Mutating a nanobody against a Paenibacillus transmembrane secretion effector

The target was a transmembrane secretion effector from Paenibacillus, or possibly one domain of it: MSRIIFVEYRIDPAQREKYLRLIQAKLASYSNVVLYEGTDQPNVFVEQYMGTTPEDYVTMKRIRLNEESDWDEVTDCIPGGRTKLHIWEFESK

The starting nanobody was: QVKLEESGGGLVQAGGSLRLSCAASGSISSIDYIGWFRQAPGKEREFVADISWSGTKTYYADSVKGRFTIYRDNYKNTVYLQMNSLKPEDTAVYYCNAQNLREFENYWGQGTQVTVSS

This is the structural model for those sequences.
Amino acid sequence: MSRIIFVEYRIDPAQREKYLRLIQAKLASYSNVVLYEGTDQPNVFVEQYMGTTPEDYVTMKRIRLNEESDWDEVTDCIPGGRTKLHIWEFESK
Amino acid sequence: QVKLEESGGGLVQAGGSLRLSCAASGSISSIDYIGWFRQAPGKEREFVADISWSGTKTYYADSVKGRFTIYRDNYKNTVYLQMNSLKPEDTAVYYCNAQNLREFENYWGQGTQVTVSS
């Protein structure tokens, strides 16, 4: 059984280049993540984490949605802040 | 690999207190968060509390806020859960959990029983 975590948000176009530098640095430490951008939705991004556990999801949701963290610089690039960041866990069937 | 050894569970009257301990050894530099989950009979395992390995950020489930305190001993690789004002619904097996979020690795203790009598 495998699990993935999706994190989805829109980036302020004025902060796009800053965001791309920040997110690439953040994701470099993860062993199994891919970043996607909408092909016809510019500045809409998805982080896809693979091979995660349910406990990773609990912690990642908290870090991204509920707390000041090292991710705040990324979240600050989202118009409306963390309330406009969406995160879900999916399980293979 | 990270090894976790739990202690401090037991039987206590409602309103009482217990302190759980979790000693970490092995590849402890890989730990990002360490804390506790619990599982009552017939229920799914649920988050209780954790603390960042640096010891500066703590997080609690709503059901235990104000009653439980998690903290780390700066001189030991040990995390404590102080449980005050215990209720019968706190009865569960408590599991220590250490997380490496970068590699999506989770390590578990064997569990310690906490039983709160009414």

All structures and changes in binding described here came from computation, not from experiment.

The first round changed asparagine 106 to valine in the nanobody's CDR3 (numbering is sequential along each chain). The asparagine had hydrogen-bonded to target Thr53 and Asp56. Predicted binding was sharply reduced, and the starting design remained the running best. The variant could not be placed reliably on the target, probably because valine has no polar group to offer those residues.

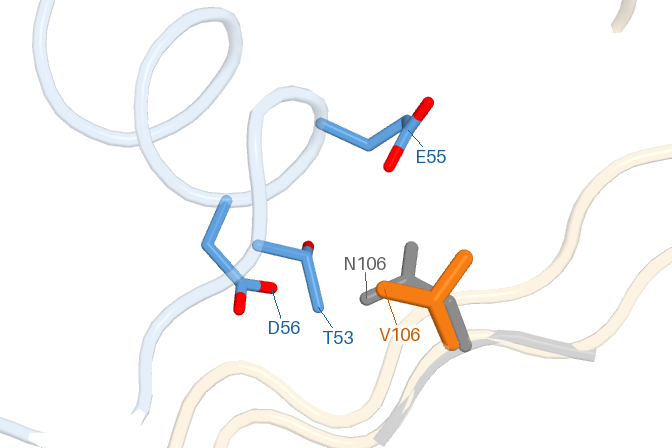
Asparagine 106 (gray) to valine (orange), overlaid on the earlier pose, with target Thr53, Glu55 and Asp56 in blue. In every panel, a dashed line is a polar contact in that particular model; a bond that most other predictions lack is treated as absent in the text.

Round two took aspartate 50 to valine in CDR2, where the aspartate had formed a salt bridge with target Arg62. The variant scored above the start and became the running best. Val50 only grazed target Thr59, but binder Tyr59 gained contact with target Ile63 and a hydrogen bond to Asp70, while binder Lys57 reached target Ser69. Giving up the salt bridge may have let CDR2 settle more favorably.

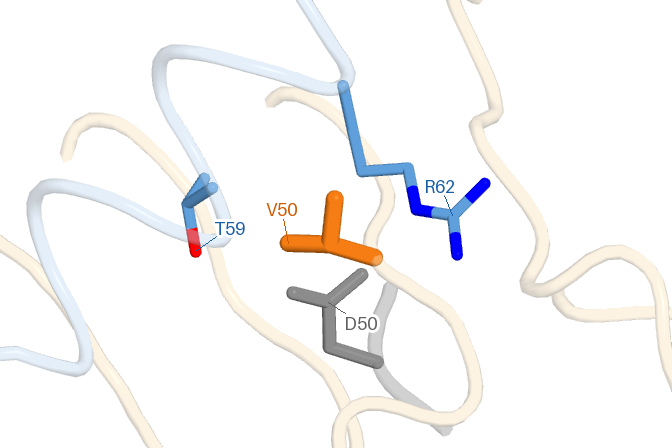
Aspartate 50 to valine, with target Thr59 and Arg62.

Round three changed asparagine 106 to aspartate, again replacing the partner of target Thr53 and Asp56. This was predicted to diminish binding greatly, and it was dropped. No dependable complex emerged. Aspartate has nearly the same shape, but it cannot donate hydrogen bonds as the amide does, and its charge would probably repel target Asp56.

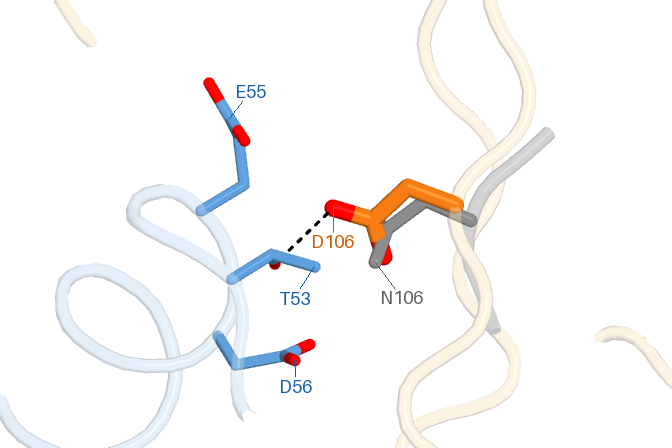
Asparagine 106 to aspartate, with target Thr53, Glu55 and Asp56.

In CDR1, round four mutated tyrosine 33 to isoleucine. The tyrosine had rested against target Ile63 and hydrogen-bonded to Asp70. The variant scored far below the running best and was discarded. Its position on the target was uncertain, but a short aliphatic side chain presumably could not serve both a hydrophobic partner and a polar one.

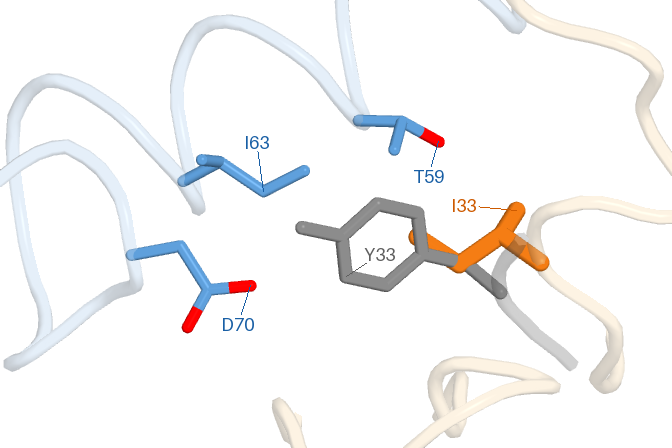
Tyrosine 33 to isoleucine, with target Thr59, Ile63 and Asp70.

Round five changed arginine 102 to phenylalanine, at a CDR3 position lying against target loop residues Ser29 and Tyr30. Predicted binding was reduced, so the arginine stayed. The ring kept those contacts, and its backbone bonded to that of target Ser31, but binder Tyr59 lost its hold on target Ser69 and Asp70. The cost may therefore have arisen elsewhere in the interface.

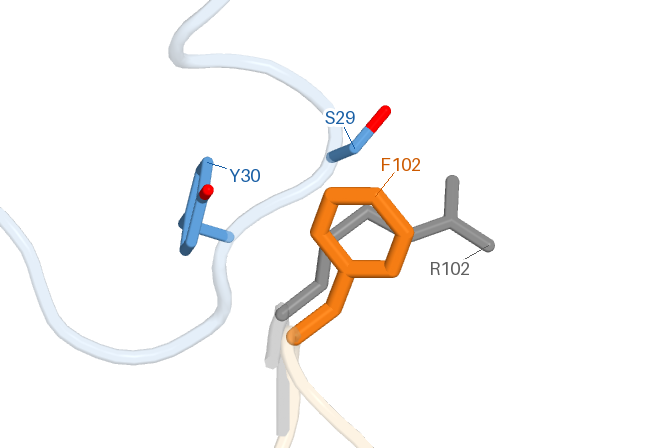
Arginine 102 to phenylalanine, with target Ser29 and Tyr30.

Round six combined two CDR3 mutations, leucine 101 to arginine and phenylalanine 104 to isoleucine. Both old residues had touched target Asp56, and the phenylalanine also met Tyr30, Tyr49, Thr52 and Met60. Predicted binding fell steeply, and neither mutation was kept. With no trustworthy model of the complex and both changes made at once, the loss could not be assigned to either.

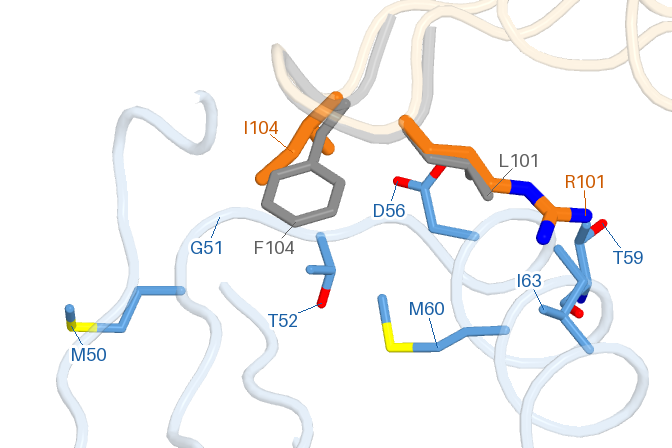
Leucine 101 to arginine and phenylalanine 104 to isoleucine, overlaid on the earlier pose, with target residues including Thr52, Asp56 and Met60.

Next came glutamine 99 to leucine, also in CDR3. The glutamine had hydrogen-bonded to Thr59 and the backbone of Glu55 in the target helix. Predicted binding was essentially unchanged, and the running best was retained. Leucine only brushed target Asp56 and Thr59, suggesting that the glutamine's bonds brought little net gain, perhaps because they merely replaced bonds to water.

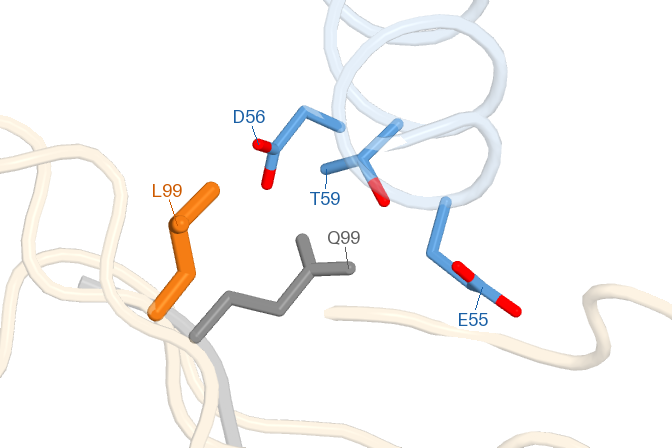
Glutamine 99 to leucine, with target Glu55, Asp56 and Thr59.

Round eight mutated arginine 102 to isoleucine, replacing the side chain that lay along target Ser29 and Tyr30. It scored below the running best and was set aside. Isoleucine made only glancing contact with that loop, and hydrogen bonds were lost from binder Glu103 to target Ser31 and from binder Tyr59 to target Asp70. A short, branched residue probably fitted the loop less well.

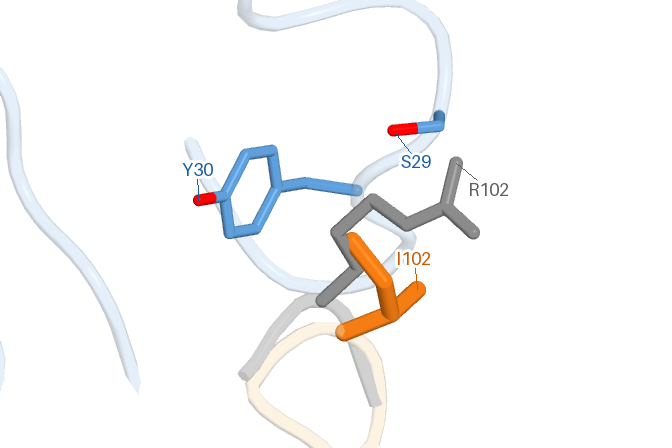
Arginine 102 to isoleucine, with target Ser29 and Tyr30.

Round nine paired serine 52 to asparagine in CDR2 with phenylalanine 104 to tyrosine in CDR3. The serine had scarcely reached target Asp70, while the phenylalanine sat among target Tyr30, Tyr49, Thr52, Asp56 and Met60. Predicted binding improved, and both mutations were carried forward. Asn52 packed against target Asp70 and hydrogen-bonded to it. Tyr104 gave up target Tyr49 and Met60 but bonded to the backbone of Asn32. Either new polar contact could have accounted for the gain.

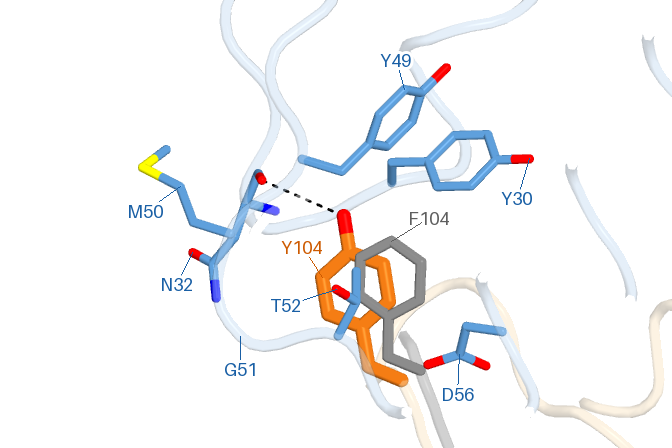
Phenylalanine 104 to tyrosine, with target residues including Tyr30, Asn32, Thr52 and Asp56.

Round ten changed tyrosine 59 to tryptophan in CDR2. The tyrosine had contacted target Arg62, Ile63, Asn66 and Ser69, and bonded to the side chain and backbone of Asp70. The mutation was predicted to diminish binding and was not kept. Tryptophan stayed against target Arg62 and found Glu67, but lost the other partners, and binder Tyr33 also lost its bond to Asp70. The larger ring apparently could not take over the phenol's role.

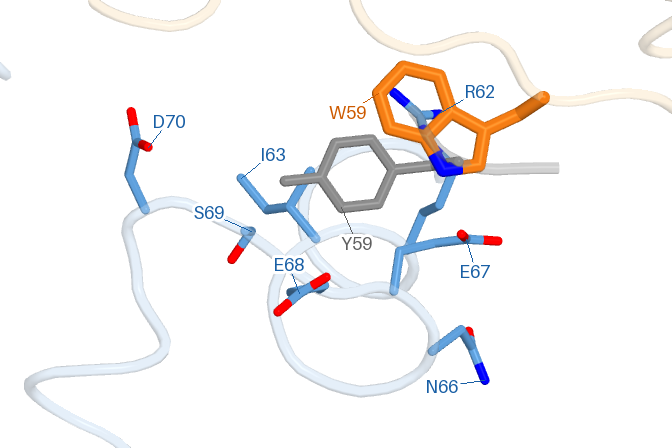
Tyrosine 59 to tryptophan, with target residues including Arg62, Ile63, Glu67 and Asp70.

Round eleven took leucine 101 to phenylalanine. By then this CDR3 leucine was only skimming target Tyr30. The variant scored far below the running best, so leucine remained. No reliable binding arrangement was found, leaving no contacts to explain the loss.

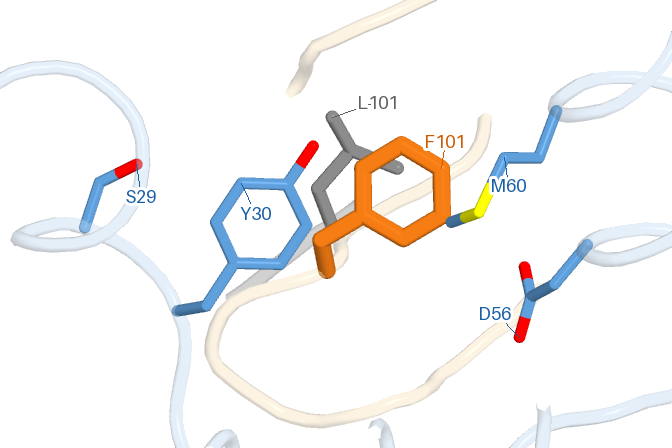
Leucine 101 to phenylalanine, with target Ser29, Tyr30, Asp56 and Met60.

In round twelve the mutation was tyrosine 104 to asparagine. The tyrosine had lain against target Tyr30, Thr52 and Asp56 and bonded to the Asn32 backbone. This was predicted to boost binding, giving a new running best. Asn104 hydrogen-bonded to target Asn32 and to the backbone of Met50 and Gly51, and the backbone of binder Leu101 also bonded to Asn32. A compact residue may have let CDR3 sit more snugly against this part of the target.

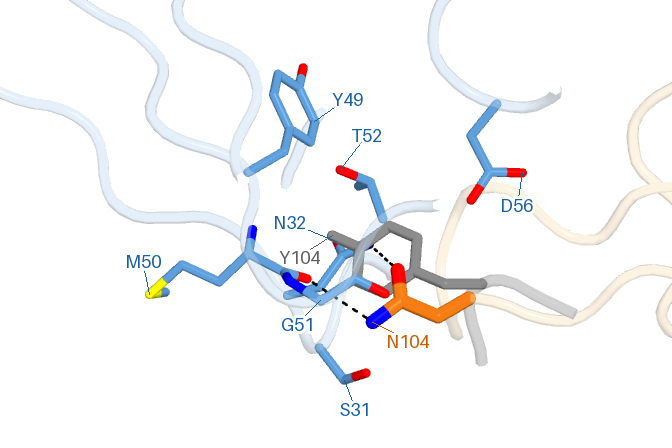
Tyrosine 104 to asparagine, with target residues including Asn32, Met50 and Gly51.

Round thirteen changed tyrosine 33 to leucine, at the CDR1 position bridging target Ile63 and Asp70. Predicted binding was reduced, and the tyrosine was retained. Leucine still touched Ile63 but could not bond to Asp70, and binder Asn52 and Gln99 lost some of their contacts too. Taken with the isoleucine result, this suggested that hydrophobic contact alone was not enough here.

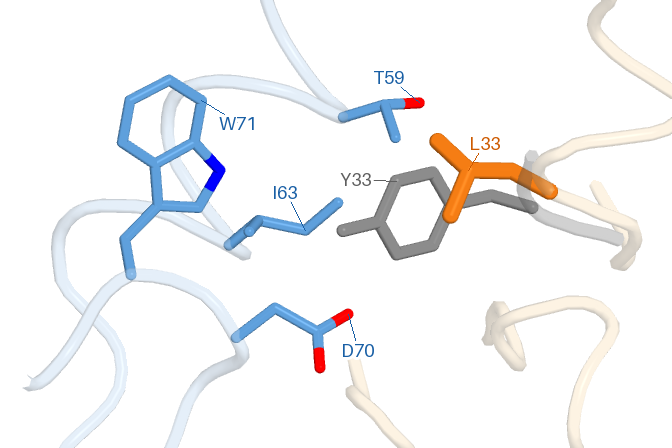
Tyrosine 33 to leucine, with target Thr59, Ile63, Asp70 and Trp71.

Round fourteen mutated asparagine 52 to glycine in CDR2, where the amide had touched and hydrogen-bonded to target Asp70. The variant scored below the running best and was dropped. Glycine made no consistent contact with the target, and nothing else changed, so the asparagine's interaction with Asp70 probably contributed in its own right.

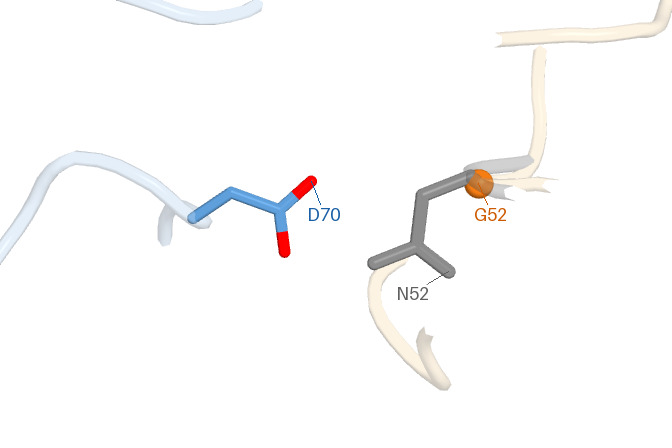
Asparagine 52 to glycine, with target Asp70.

Round fifteen combined glutamine 99 to threonine with arginine 102 to isoleucine in CDR3. The glutamine had bonded to target Glu55 and Thr59, and the arginine lay on target Ser29 and Tyr30 with its backbone bonded to Ser31. Predicted binding was greatly reduced, and both mutations were discarded. The complex could not be modelled with confidence. Ile102 had been unfavorable alone in an earlier design and likely contributed, but the threonine's share was unknown.

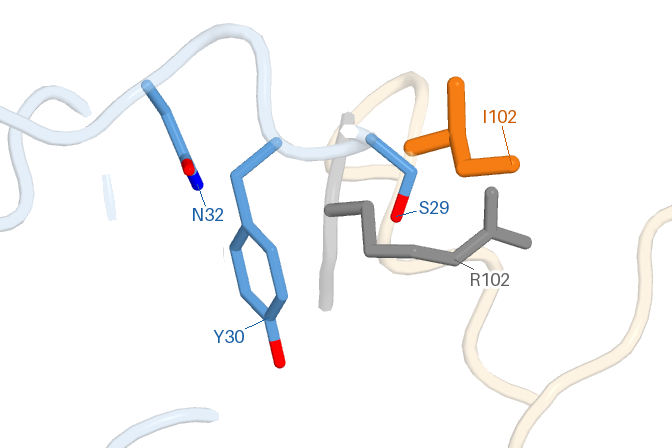
Arginine 102 to isoleucine, overlaid on the earlier pose, with target Ser29, Tyr30 and Asn32.

Round sixteen took tyrosine 59 to alanine, replacing the CDR2 ring that met target Arg62, Ile63, Asn66 and Ser69 and bonded to Asp70. The change was predicted to diminish binding, so the tyrosine stayed. Alanine reached only Asn66. New contacts elsewhere, including a salt bridge from binder Arg45 to target Glu55, apparently did not make up for the missing ring and hydroxyl.

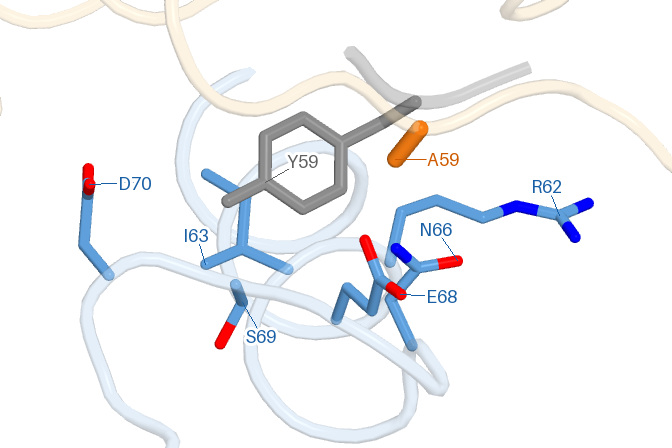
Tyrosine 59 to alanine, with target residues including Arg62, Asn66, Ser69 and Asp70.

Round seventeen changed leucine 101 to tryptophan in CDR3. The leucine had touched target Asp56, with its backbone bonded to Asn32. The variant scored above the running best and replaced it. Tryptophan kept the backbone bond and spread across target Tyr30, Thr59, Met60, Ile63 and Trp71, while binder Tyr33 gained a hydrogen bond to Trp71. The indole seemed to fill a largely hydrophobic patch. Why phenylalanine had fared so differently was unclear, though it had been tried with the bulkier tyrosine at binder position 104.

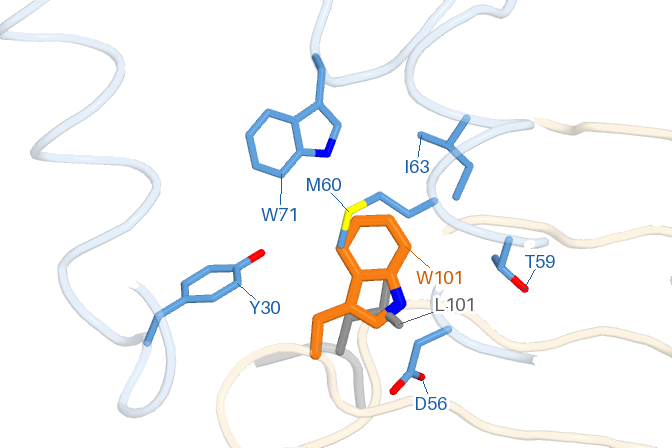
Leucine 101 to tryptophan, with target residues including Tyr30, Met60, Ile63 and Trp71.

Round eighteen mutated asparagine 104 to proline. The asparagine had hydrogen-bonded to target Asn32 and the backbone of Met50 and Gly51. Predicted binding was about the same, and the running best stood. Proline simply rested on Asn32, and binder Trp101 lost its backbone bond to that residue. Compactness may thus have mattered more at position 104 than hydrogen bonding.

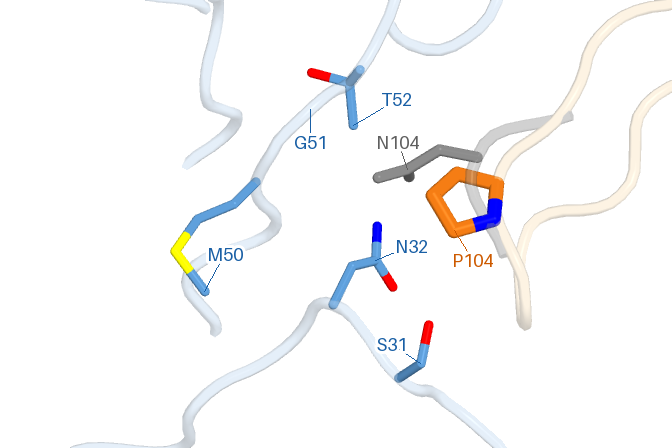
Asparagine 104 to proline, with target residues including Asn32, Met50 and Gly51.

The best design overall came from round seventeen and carried Val50, Asn52, Trp101 and Asn104. It scored far above the starting nanobody, and its interface was predicted with confidence. Its sequence was: QVKLEESGGGLVQAGGSLRLSCAASGSISSIDYIGWFRQAPGKEREFVAVINWSGTKTYYADSVKGRFTIYRDNYKNTVYLQMNSLKPEDTAVYYCNAQNWRENENYWGQGTQVTVSS

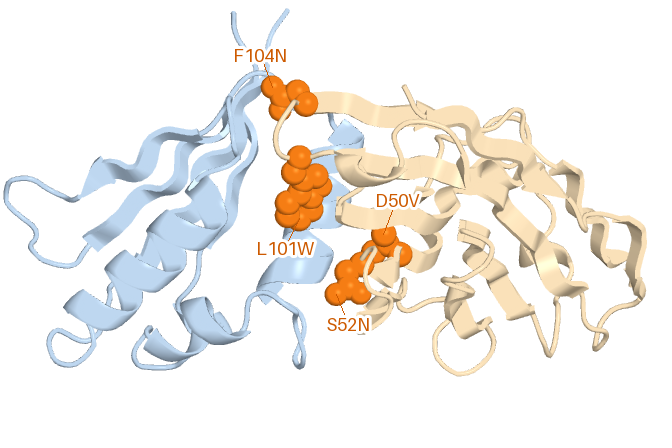
The final complex, with the target pale blue, the binder pale orange and side chains that differ from the start as orange spheres.

The predictions favored a binder that covered the target helix around Thr59, Met60 and Ile63 with hydrophobic side chains and met the flanking loops with polar ones. On the binder, that meant tryptophan at 101 and valine rather than aspartate at 50, with Tyr33, Asn52 and Tyr59 all hydrogen-bonding to target Asp70. They also favored a neutral amide at binder position 106 facing target Thr53 and Asp56, arginine at 102 along target Ser29 to Ser31, and a compact asparagine or proline at 104 beside target Asn32. Binder position 99 tolerated leucine. Framework residues, which were never mutated, completed the modelled interface around target Glu55 and Arg62.

The changes to avoid in the binder, by these predictions, were valine or aspartate at 106, aliphatic residues at 33, tryptophan or alanine at 59, glycine at 52, and phenylalanine or isoleucine at 102. Phenylalanine at 101 was also strongly disfavored, at least alongside Tyr104, so one aromatic residue should not be assumed to stand in for another.